Editing an antibody Fv against an HMA domain-containing protein

Our starting design is an antibody Fv, modelled with loops from both chains resting on its target, an HMA domain-containing protein from the Microgenomates group. Nobody has measured binding here; every structure and outcome is a computed prediction.

Target sequence: MTTIIKLSNLTCPACQKVTQNRIGKISGVTEVKVDLVSGKAEINAGRVINNEEVTAALQGTPYQIV

Starting design: VH: EVQLQQSGPELVKPGASVKMSCKASGYTFTKYNMHWVKQKPGQGLEWIGYILPYNGITKYNEKFKGKATLTSDKSSSTAYMELSSLASEDSAVYYCARPSDSGSLGYWGQGTLVTVSA VL: NIMMTQSPSSLAVSAGEKVTMSCKSSQSLLDEDEGINFLAWYQQKPGQSPKLLIYWGSNRESGVPDRFTGSGSGTDFTLTISSVQAEDLAVYYCHQMAPPRTFGGGTKLEIK

Folding the sequences together gives this model.
């Protein structure tokens, strides 16, 4: 299952690493690809990943779903 | 060179509304959020919220919901803030600010002074 | 909401002296995996807009003099000015970047 979301303010490699690592810790996620140019995150998992789970994973960071 | 040019000072009566502007230049306007920050005279800084010009999505500090309204115009690279139902506690300098790539507020306008006077 | 507490509220020093000021957050600002603290320091000189000095807790923004050093991690942060100059007269604010973004109350630096 692939879930596609867009994140705010992804303009740096460190931003990419933080967001990929945090989202990658969600139970069932197998791969996360964050694109700096578009701000899109592709989330591959064995199930649908909902927006509330992504928001919780990014808590405490400046990045959020747009 | 990134520049944020804010509209001039406003003298307004209690109960009125004011709409101020922040004209951006030197970067792609739709790539970065525009933040707004309040500073009462001799006091600290309060974050009001941001707008993403790309799609118009806003995020507000709960304290300012119903007080501030953030909009933008992509064609003029201008962000706007409207303050409604003005009272004496709304007298302040209001800044627009753009984040740097770190997410910190790296670029600031010169501020718009709002004075609410009976 | 994350509360930010700065101390002292004000201080006065002679030019050339070392200054330290504190910022504490009610929650950790550290991303442990990447080692990034989501904290910034700002300088606001009289009559001017705030200016970004330090991002991610310890990184100097371009054009900021070497005498400004951000340190600390997690909940406890320090801004140090190694040799205060007359132009450093300002209020210094710390700022955490998770929504809703919050600022510390500021530390006012005066030069005797």
């Amino acid at each position: 299952m692939t879930t596609i979301i867009k994140l705010s303010n992804l303009t740096c490699p460190a931003c990419q690493k933080v967001t990929q690592n945090r989202i990658g810790k969600i139970s069932g996620v197998t791969e996360v690809k964050v694109d700096l140019v578009s701000g899109k995150a592709e989330i591959n998992a064995g199930r649908v990943i909902n927006n509330e789970e992504v928001t919780a994973a990014l808590q405490g960071t400046p990045y959020q779903i747009v | 060179e990134v520049q944020l040019q804010q509209s001039g000072p406003e003298l307004v009566k209690p109960g009125a509304s004011v709409k101020m502007s922040c004209k951006a230049s030197g970067y792609t306007f739709t790539k970065y959020n525009m933040h707004w920050v309040k500073q009462k005279p001799g006091q600290g800084l309060e974050w009001i919220g941001y707008i993403l010009p790309y799609n118009g999505i806003t995020k507000y500090n709960e304290k300012f919901k119903g007080k501030a309204t953030l909009t933008s115009d992509k064609s003029s690279s201008t962000a706007y803030m409207e303050l409604s139902s003005l009272a004496s506690e709304d007298s302040a300098v209001y800044y627009c600010a753009r984040p740097s790539d770190s997410g910190s507020l790296g670029y600031w306008g010169q501020g718009t002074l709002v004075t609410v006077s009976a | 909401n994350i509360m930010m507490t700065q101390s002292p509220s004000s201080l006065a020093v002679s030019a050339g002296e070392k200054v330290t000021m504190s910022c504490k957050s009610s929650q950790s600002l550290l991303d442990e995996d990447e080692g990034i603290n989501f904290l910034a320091w700002y300088q606001q000189k009289p009559g001017q807009s705030p200016k970004l000095l330090i991002y991610w807790g310890s990184n100097r923004e371009s054009g900021v003099p070497d005498r400004f050093t951000g340190s600390g991690s997690g909940t406890d942060f320090t801004l140090t000015i190694s040799s205060v100059q007359a132009e450093d007269l300002a209020v210094y604010y710390c700022h955490q970047m998770a929504p809703p973004r919050t600022f510390g109350g500021g530390t006012k630096l005066e030069i005797k």

Numbering is sequential along each chain, and binder residues are marked heavy or light. Light Asp31 and Asp33 form salt bridges with target Arg22 and Lys25, while light Glu34 lies against Lys17 and Val18 on the same target helix. Light Phe38 spans target Val18, Thr61, Pro62 and Tyr63, light Trp56 covers target Cys12 and Ala14, and CDR-L3 follows the target loop from Gly60 to Gln64. Heavy Tyr32 and Asp101 meet target Thr11, heavy Tyr50 hydrogen-bonds to target Gln64, and heavy Ile57 touches target Val66. Each variant is made from, and compared with, the best design so far, which we call the baseline.

1. Q: What is the expected binding outcome of heavy p.Tyr54Gly/p.Gly103Asp? A: Probably improved binding. In CDR-H2, heavy Tyr54 only grazes target Lys6, and glycine makes no lasting contact. In CDR-H3, heavy Asp103 reaches target Pro62, where glycine offered nothing. Heavy Lys59 also gains a hydrogen bond to the backbone of target Ile65, and light Glu34 replaces light Asp33 as the partner of target Asn21. We cannot divide the credit between the edits, and both enter the baseline.

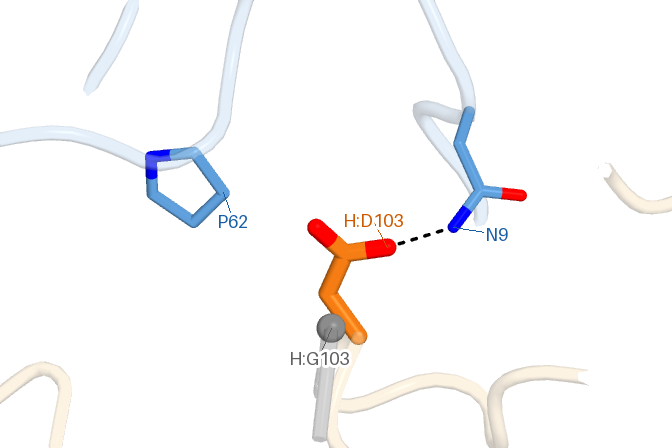
Heavy p.Gly103Asp beside target Asn9 and Pro62, with the old side chain in gray, the new one in orange and target residues in blue. These views use one predicted model apiece and draw its polar contacts as dashes; only those that persist from model to model count as bonds in the text.

2. Q: With heavy p.Asn33Asp, is the binder predicted to become less sticky toward the target? A: No, it is predicted to become stickier. The CDR-H1 asparagine merely brushes target Ser8 and Asn9, whereas aspartate hydrogen-bonds to Asn9. A stronger acceptor of nearly the same size plausibly suits this polar loop. Heavy Asp103 also settles against target Tyr63 and hydrogen-bonds to it. The edit is kept.

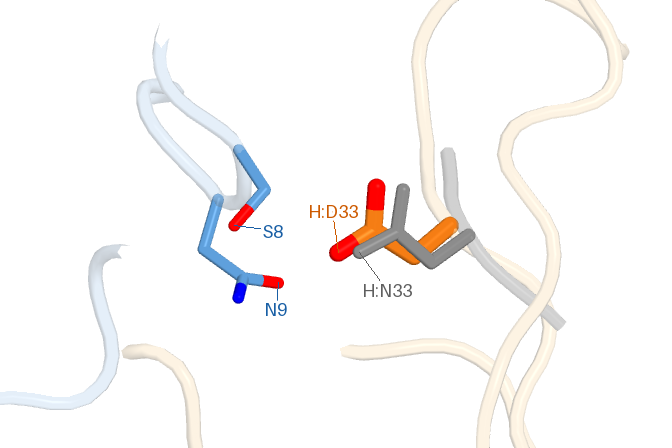
Heavy p.Asn33Asp with target Ser8 and Asn9.

3. Q: Can you explain what heavy p.Tyr32Trp does to modelled binding? A: It impairs it. Both the old and the new ring in CDR-H1 lie against target Thr11, so the larger one finds no new partner. The contacts do not explain the decline, and the baseline keeps tyrosine.

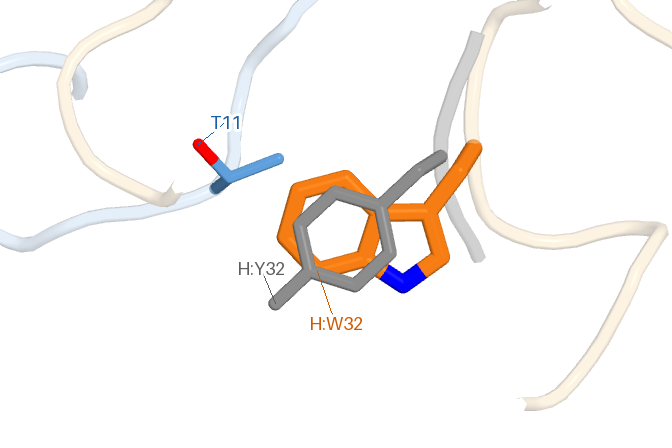
Heavy p.Tyr32Trp next to target Thr11.

4. Q: What does light p.Glu34Leu do to binding? A: It greatly weakens predicted binding. Leucine preserves this CDR-L1 position's contact with target Lys17 and Val18, but cannot make glutamate's hydrogen bond to target Asn21. A bond from heavy Asp33 to target Asn9 also disappears. The site seems to need a polar tip as well as a carbon stem, so glutamate stays.

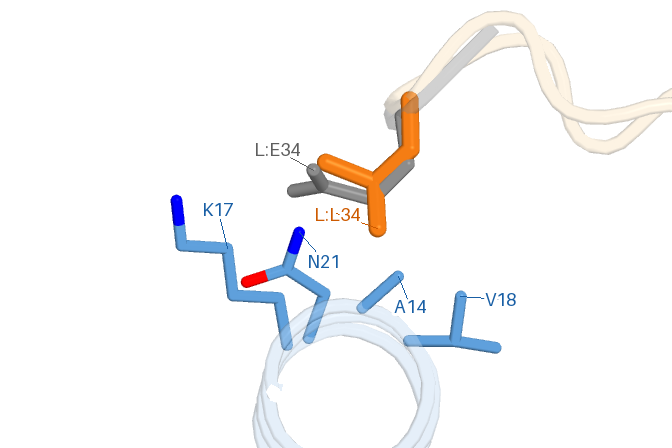
Light p.Glu34Leu among target Ala14, Lys17, Val18 and Asn21.

5. Q: Is complex formation favoured or disfavoured by light p.Phe38Leu? A: Strongly disfavoured, in the prediction. This CDR-L1 phenylalanine bridges Val18 on the target helix and Thr61, Pro62 and Tyr63 on the target loop. With leucine the binder cannot be placed reliably, so we have no new contacts to read. Perhaps a smaller, branched side chain cannot cover what the flat ring does. The baseline stands.

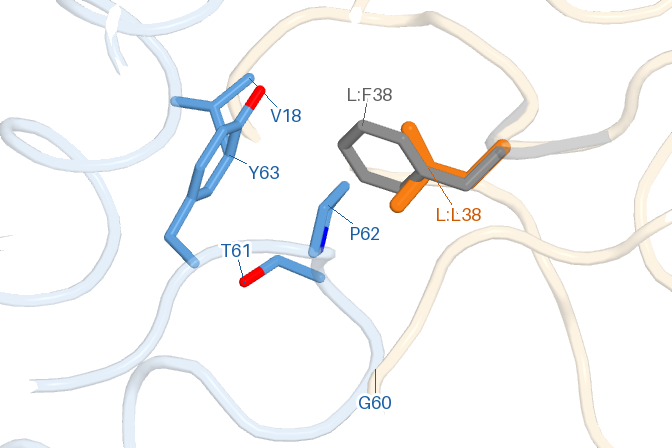
Light p.Phe38Leu laid onto the baseline pose, with target Val18 and Gly60 to Tyr63.

6. Q: What binding outcome should we expect from light p.Asp33Asn/p.Phe38Pro? A: Probably much diminished binding. Asparagine removes the charge that pairs with target Lys25, and proline removes the aromatic ring between the target's helix and loop while constraining the CDR-L1 backbone. No dependable pose emerges, so we cannot say what each edit costs. Neither is kept.

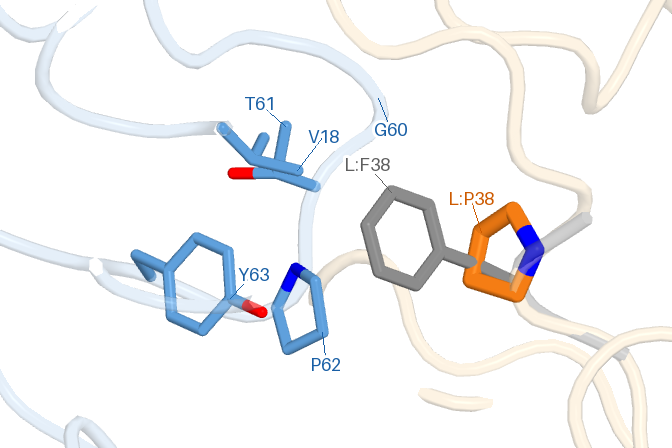
Light p.Phe38Pro superimposed on the baseline pose, near target Val18 and Gly60 to Tyr63.

7. Q: With heavy p.Leu52Val/light p.Met97Leu, does the modelled binder become less sticky? A: No, it comes out stickier in the prediction. Heavy Val52 in CDR-H2 touches target Val66 as leucine did, and light Leu97 in CDR-L3 inherits methionine's contact with target Pro62. Heavy Asp33 even loses a hydrogen bond to target Asn9, so the contacts do not account for the gain. Less flexible hydrophobic side chains may fit these patches more readily. Both edits join the baseline.

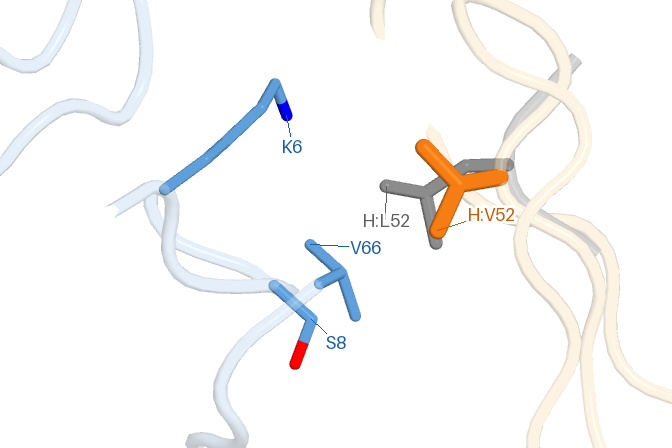
Heavy p.Leu52Val with target Lys6, Ser8 and Val66.

8. Q: How would you describe the effect of heavy p.Thr58Ala on binding? A: It enhances computed binding. Neither residue at this CDR-H2 position stays in touch with the target. Elsewhere, hydrogen bonds appear from heavy His35 to target Asn9 and from heavy Asp103 to target Thr11, while light Phe38 loses contact with target Tyr63. The effect is presumably indirect, perhaps a small shift in how the loops sit. Alanine is carried forward.

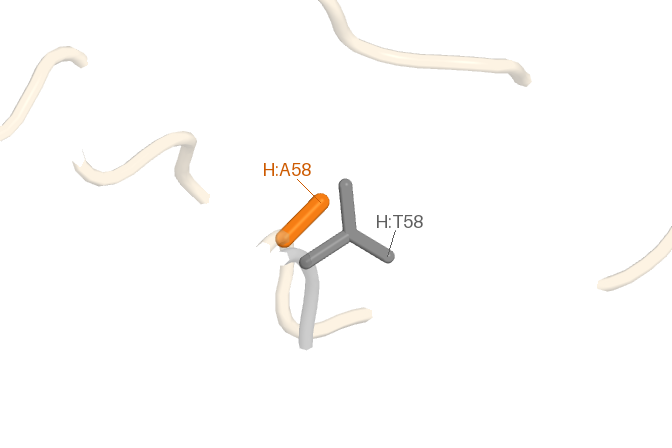
Heavy p.Thr58Ala, with no target residue near enough to draw.

9. Q: Does light p.Phe38Pro/p.Leu97Val favour or disfavour the complex? A: It is predicted to disfavour it heavily. In the baseline, both residues press against target Pro62, and light Phe38 also meets target Val18 and Thr61. The variant shrinks both side chains and yields no trustworthy pose. Variant 5 makes the lost aromatic ring a likely culprit, but the valine is not tested alone. Both edits are dropped.

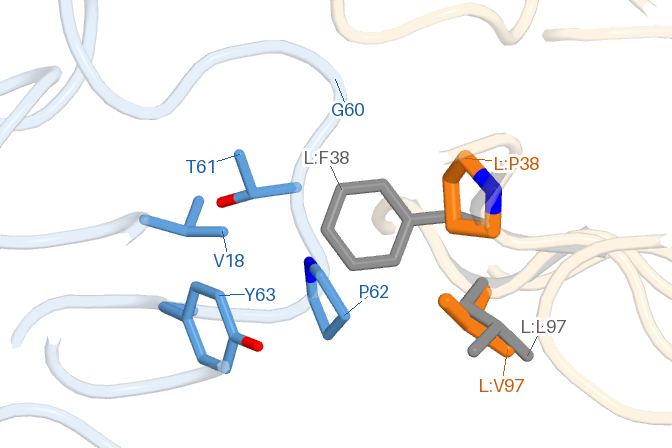
Light p.Phe38Pro/p.Leu97Val laid onto the baseline pose, with target Val18 and Gly60 to Tyr63.

10. Q: What is the expected binding outcome of light p.Phe38Gly? A: Probably a large loss of binding. Glycine leaves no side chain to fill phenylalanine's space against target Val18, Thr61 and Pro62, and it may also loosen the binder's own backbone. The binder's placement becomes uncertain, and the baseline is unchanged.

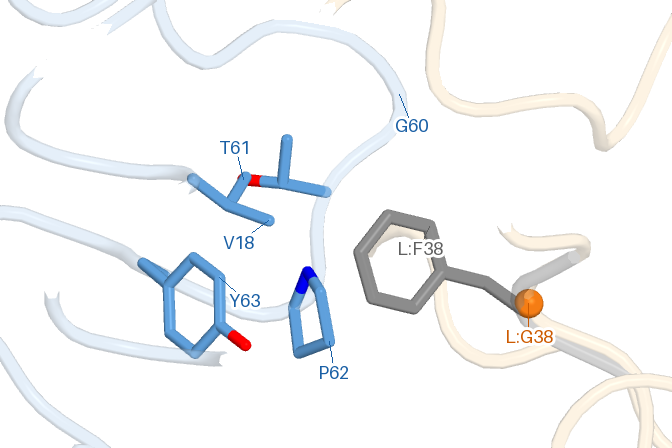
Light p.Phe38Gly overlaid on the baseline pose, beside target Val18 and Gly60 to Tyr63.

11. Q: Would you expect heavy p.Asp103Leu/light p.Phe38Tyr to make the binder less sticky? A: Yes, it is predicted to be less sticky. Heavy Leu103 touches target Asn9, Thr11, Pro62 and Tyr63, but gives up aspartate's hydrogen bonds to Thr11 and Tyr63. Light Tyr38 holds target Thr61 and Pro62 but loses Val18. Heavy Asp33 and His35 also lose their bonds to target Asn9, and light Trp56 leaves target Cys12. Extra hydrophobic contact seems a poor trade for that polar network, though either edit could be responsible. Neither is retained.

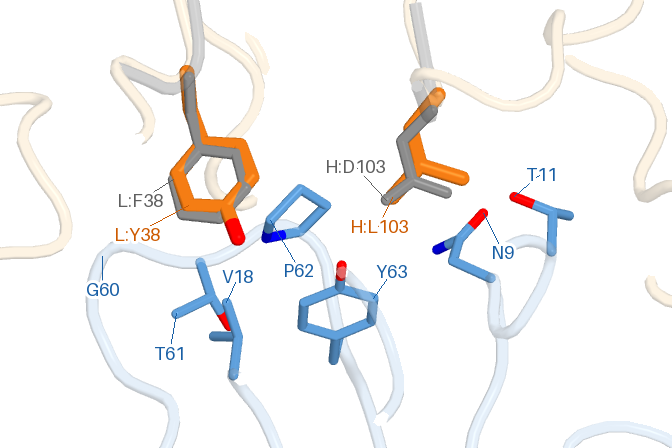
Heavy p.Asp103Leu/light p.Phe38Tyr with target Asn9, Thr11, Val18 and Gly60 to Tyr63.

12. Q: Can you explain what light p.Ala98Gln does to binding? A: It impairs predicted binding. Alanine and glutamine both sit against target Gly60 from CDR-L3, so the contacts give no clear cause. A longer polar side chain may be hard to accommodate so near the target backbone with no hydrogen bond in return. Alanine stays.

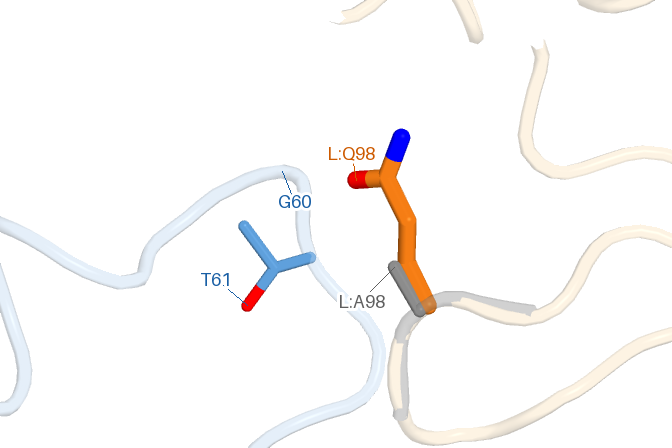
Light p.Ala98Gln beside target Gly60 and Thr61.

13. Q: What does light p.Pro99Ile do to binding? A: It weakens modelled binding. Isoleucine meets target Pro62 and Gln64 just as proline does. With the partners unchanged, we can only infer a reason: proline's rigidity may help hold CDR-L3 in shape. The baseline keeps proline.

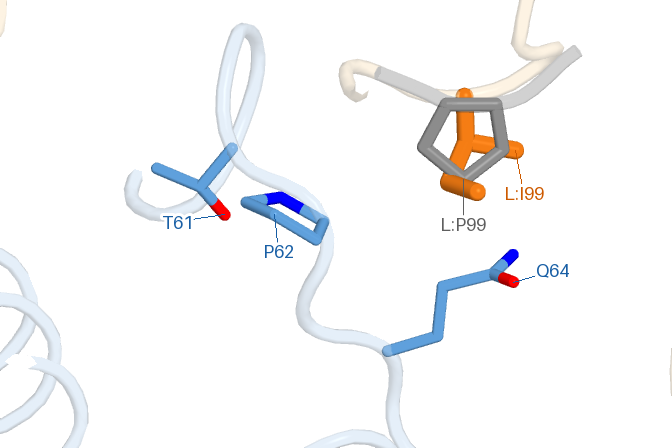
Light p.Pro99Ile with target Thr61, Pro62 and Gln64.

14. Q: Is complex formation favoured or disfavoured by heavy p.Pro99Glu/light p.Ala98Gln? A: Sharply disfavoured, as computed. Heavy Pro99 in CDR-H3 only skims target Asn9 and Thr11, whereas glutamate leans on Asn9; light Gln98 still meets target Gly60. Hydrogen bonds vanish from heavy His35 to target Asn9 and from the heavy Asp101 backbone to target Thr11, and heavy Lys59 parts from target Gln64. The glutamine alone costs less in variant 12, suggesting that glutamate adds harm, perhaps by disturbing the loop. Neither edit is kept.

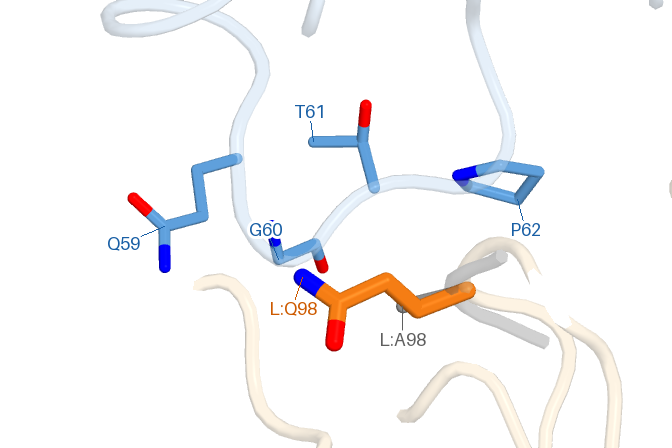
Light p.Ala98Gln near target Gln59, Gly60, Thr61 and Pro62.

15. Q: What binding outcome do we expect from light p.Phe38His? A: Probably greatly diminished binding. Histidine is aromatic, but smaller and more polar than phenylalanine, which may suit the largely nonpolar surface of target Val18, Thr61 and Pro62 poorly. The pose is too uncertain for us to check that idea, and phenylalanine remains.

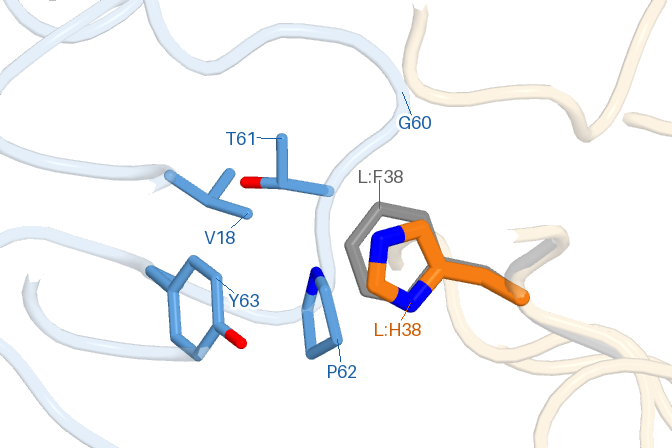
Light p.Phe38His laid onto the baseline pose, with target Val18 and Gly60 to Tyr63.

16. Q: With heavy p.Asp33Gly, is the binder predicted to become less sticky? A: Yes, the prediction makes it less sticky. Aspartate hydrogen-bonds to the backbone of target Asn9, a residue that glycine hardly reaches. Heavy His35 loses its bond to that asparagine too, and heavy Lys59 leaves target Val66. Heavy Asp101 trades its backbone bond to target Thr11 for a side-chain bond and closer contact, and light Phe38 regains target Tyr63, but these changes apparently do not compensate. Aspartate stays.

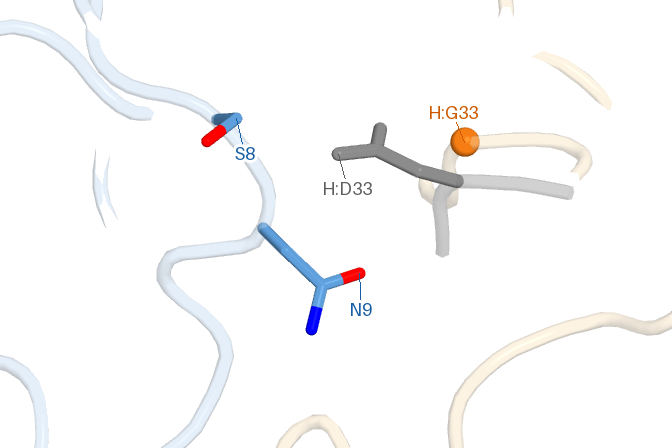
Heavy p.Asp33Gly with target Ser8 and Asn9.

The best design overall is variant 8, carrying heavy p.Asn33Asp/p.Leu52Val/p.Tyr54Gly/p.Thr58Ala/p.Gly103Asp and light p.Met97Leu. It is predicted to bind far better than the starting design, and its interface is modelled with confidence.

Final design: VH: EVQLQQSGPELVKPGASVKMSCKASGYTFTKYDMHWVKQKPGQGLEWIGYIVPGNGIAKYNEKFKGKATLTSDKSSSTAYMELSSLASEDSAVYYCARPSDSDSLGYWGQGTLVTVSA VL: NIMMTQSPSSLAVSAGEKVTMSCKSSQSLLDEDEGINFLAWYQQKPGQSPKLLIYWGSNRESGVPDRFTGSGSGTDFTLTISSVQAEDLAVYYCHQLAPPRTFGGGTKLEIK

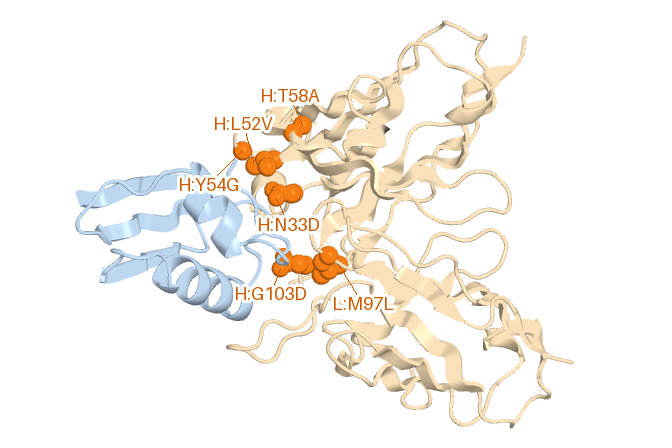
The whole final complex, with the target in pale blue, the binder in pale orange and side chains that differ from the start as orange spheres.

So what does this target want from a binder? The predictions favour phenylalanine at light 38, bridging target Val18 and the loop around Pro62. Along the target helix they favour light Glu34, which both lies on the surface and bonds to target Asn21, alongside the retained salt bridges from light Asp31 and Asp33. Around target Asn9, Thr11 and Tyr63 they favour hydrogen-bonding side chains, supplied by heavy Asp33, His35 and Asp103. Compact nonpolar residues suit the remainder: light Leu97, Ala98 and Pro99 along target Gly60 to Gln64, heavy Val52 and Ile57 at target Val66, and heavy Ala58 just outside the interface.

Above all, the predictions argue against a smaller side chain at light 38 or leucine at light 34. They also disfavour stripping the aspartate from heavy 33, adding bulk that finds no new partner at heavy 32 or light 98, and replacing light Pro99. Leucine at heavy 103 and glutamate at heavy 99 look unpromising too, though each is seen only together with another edit.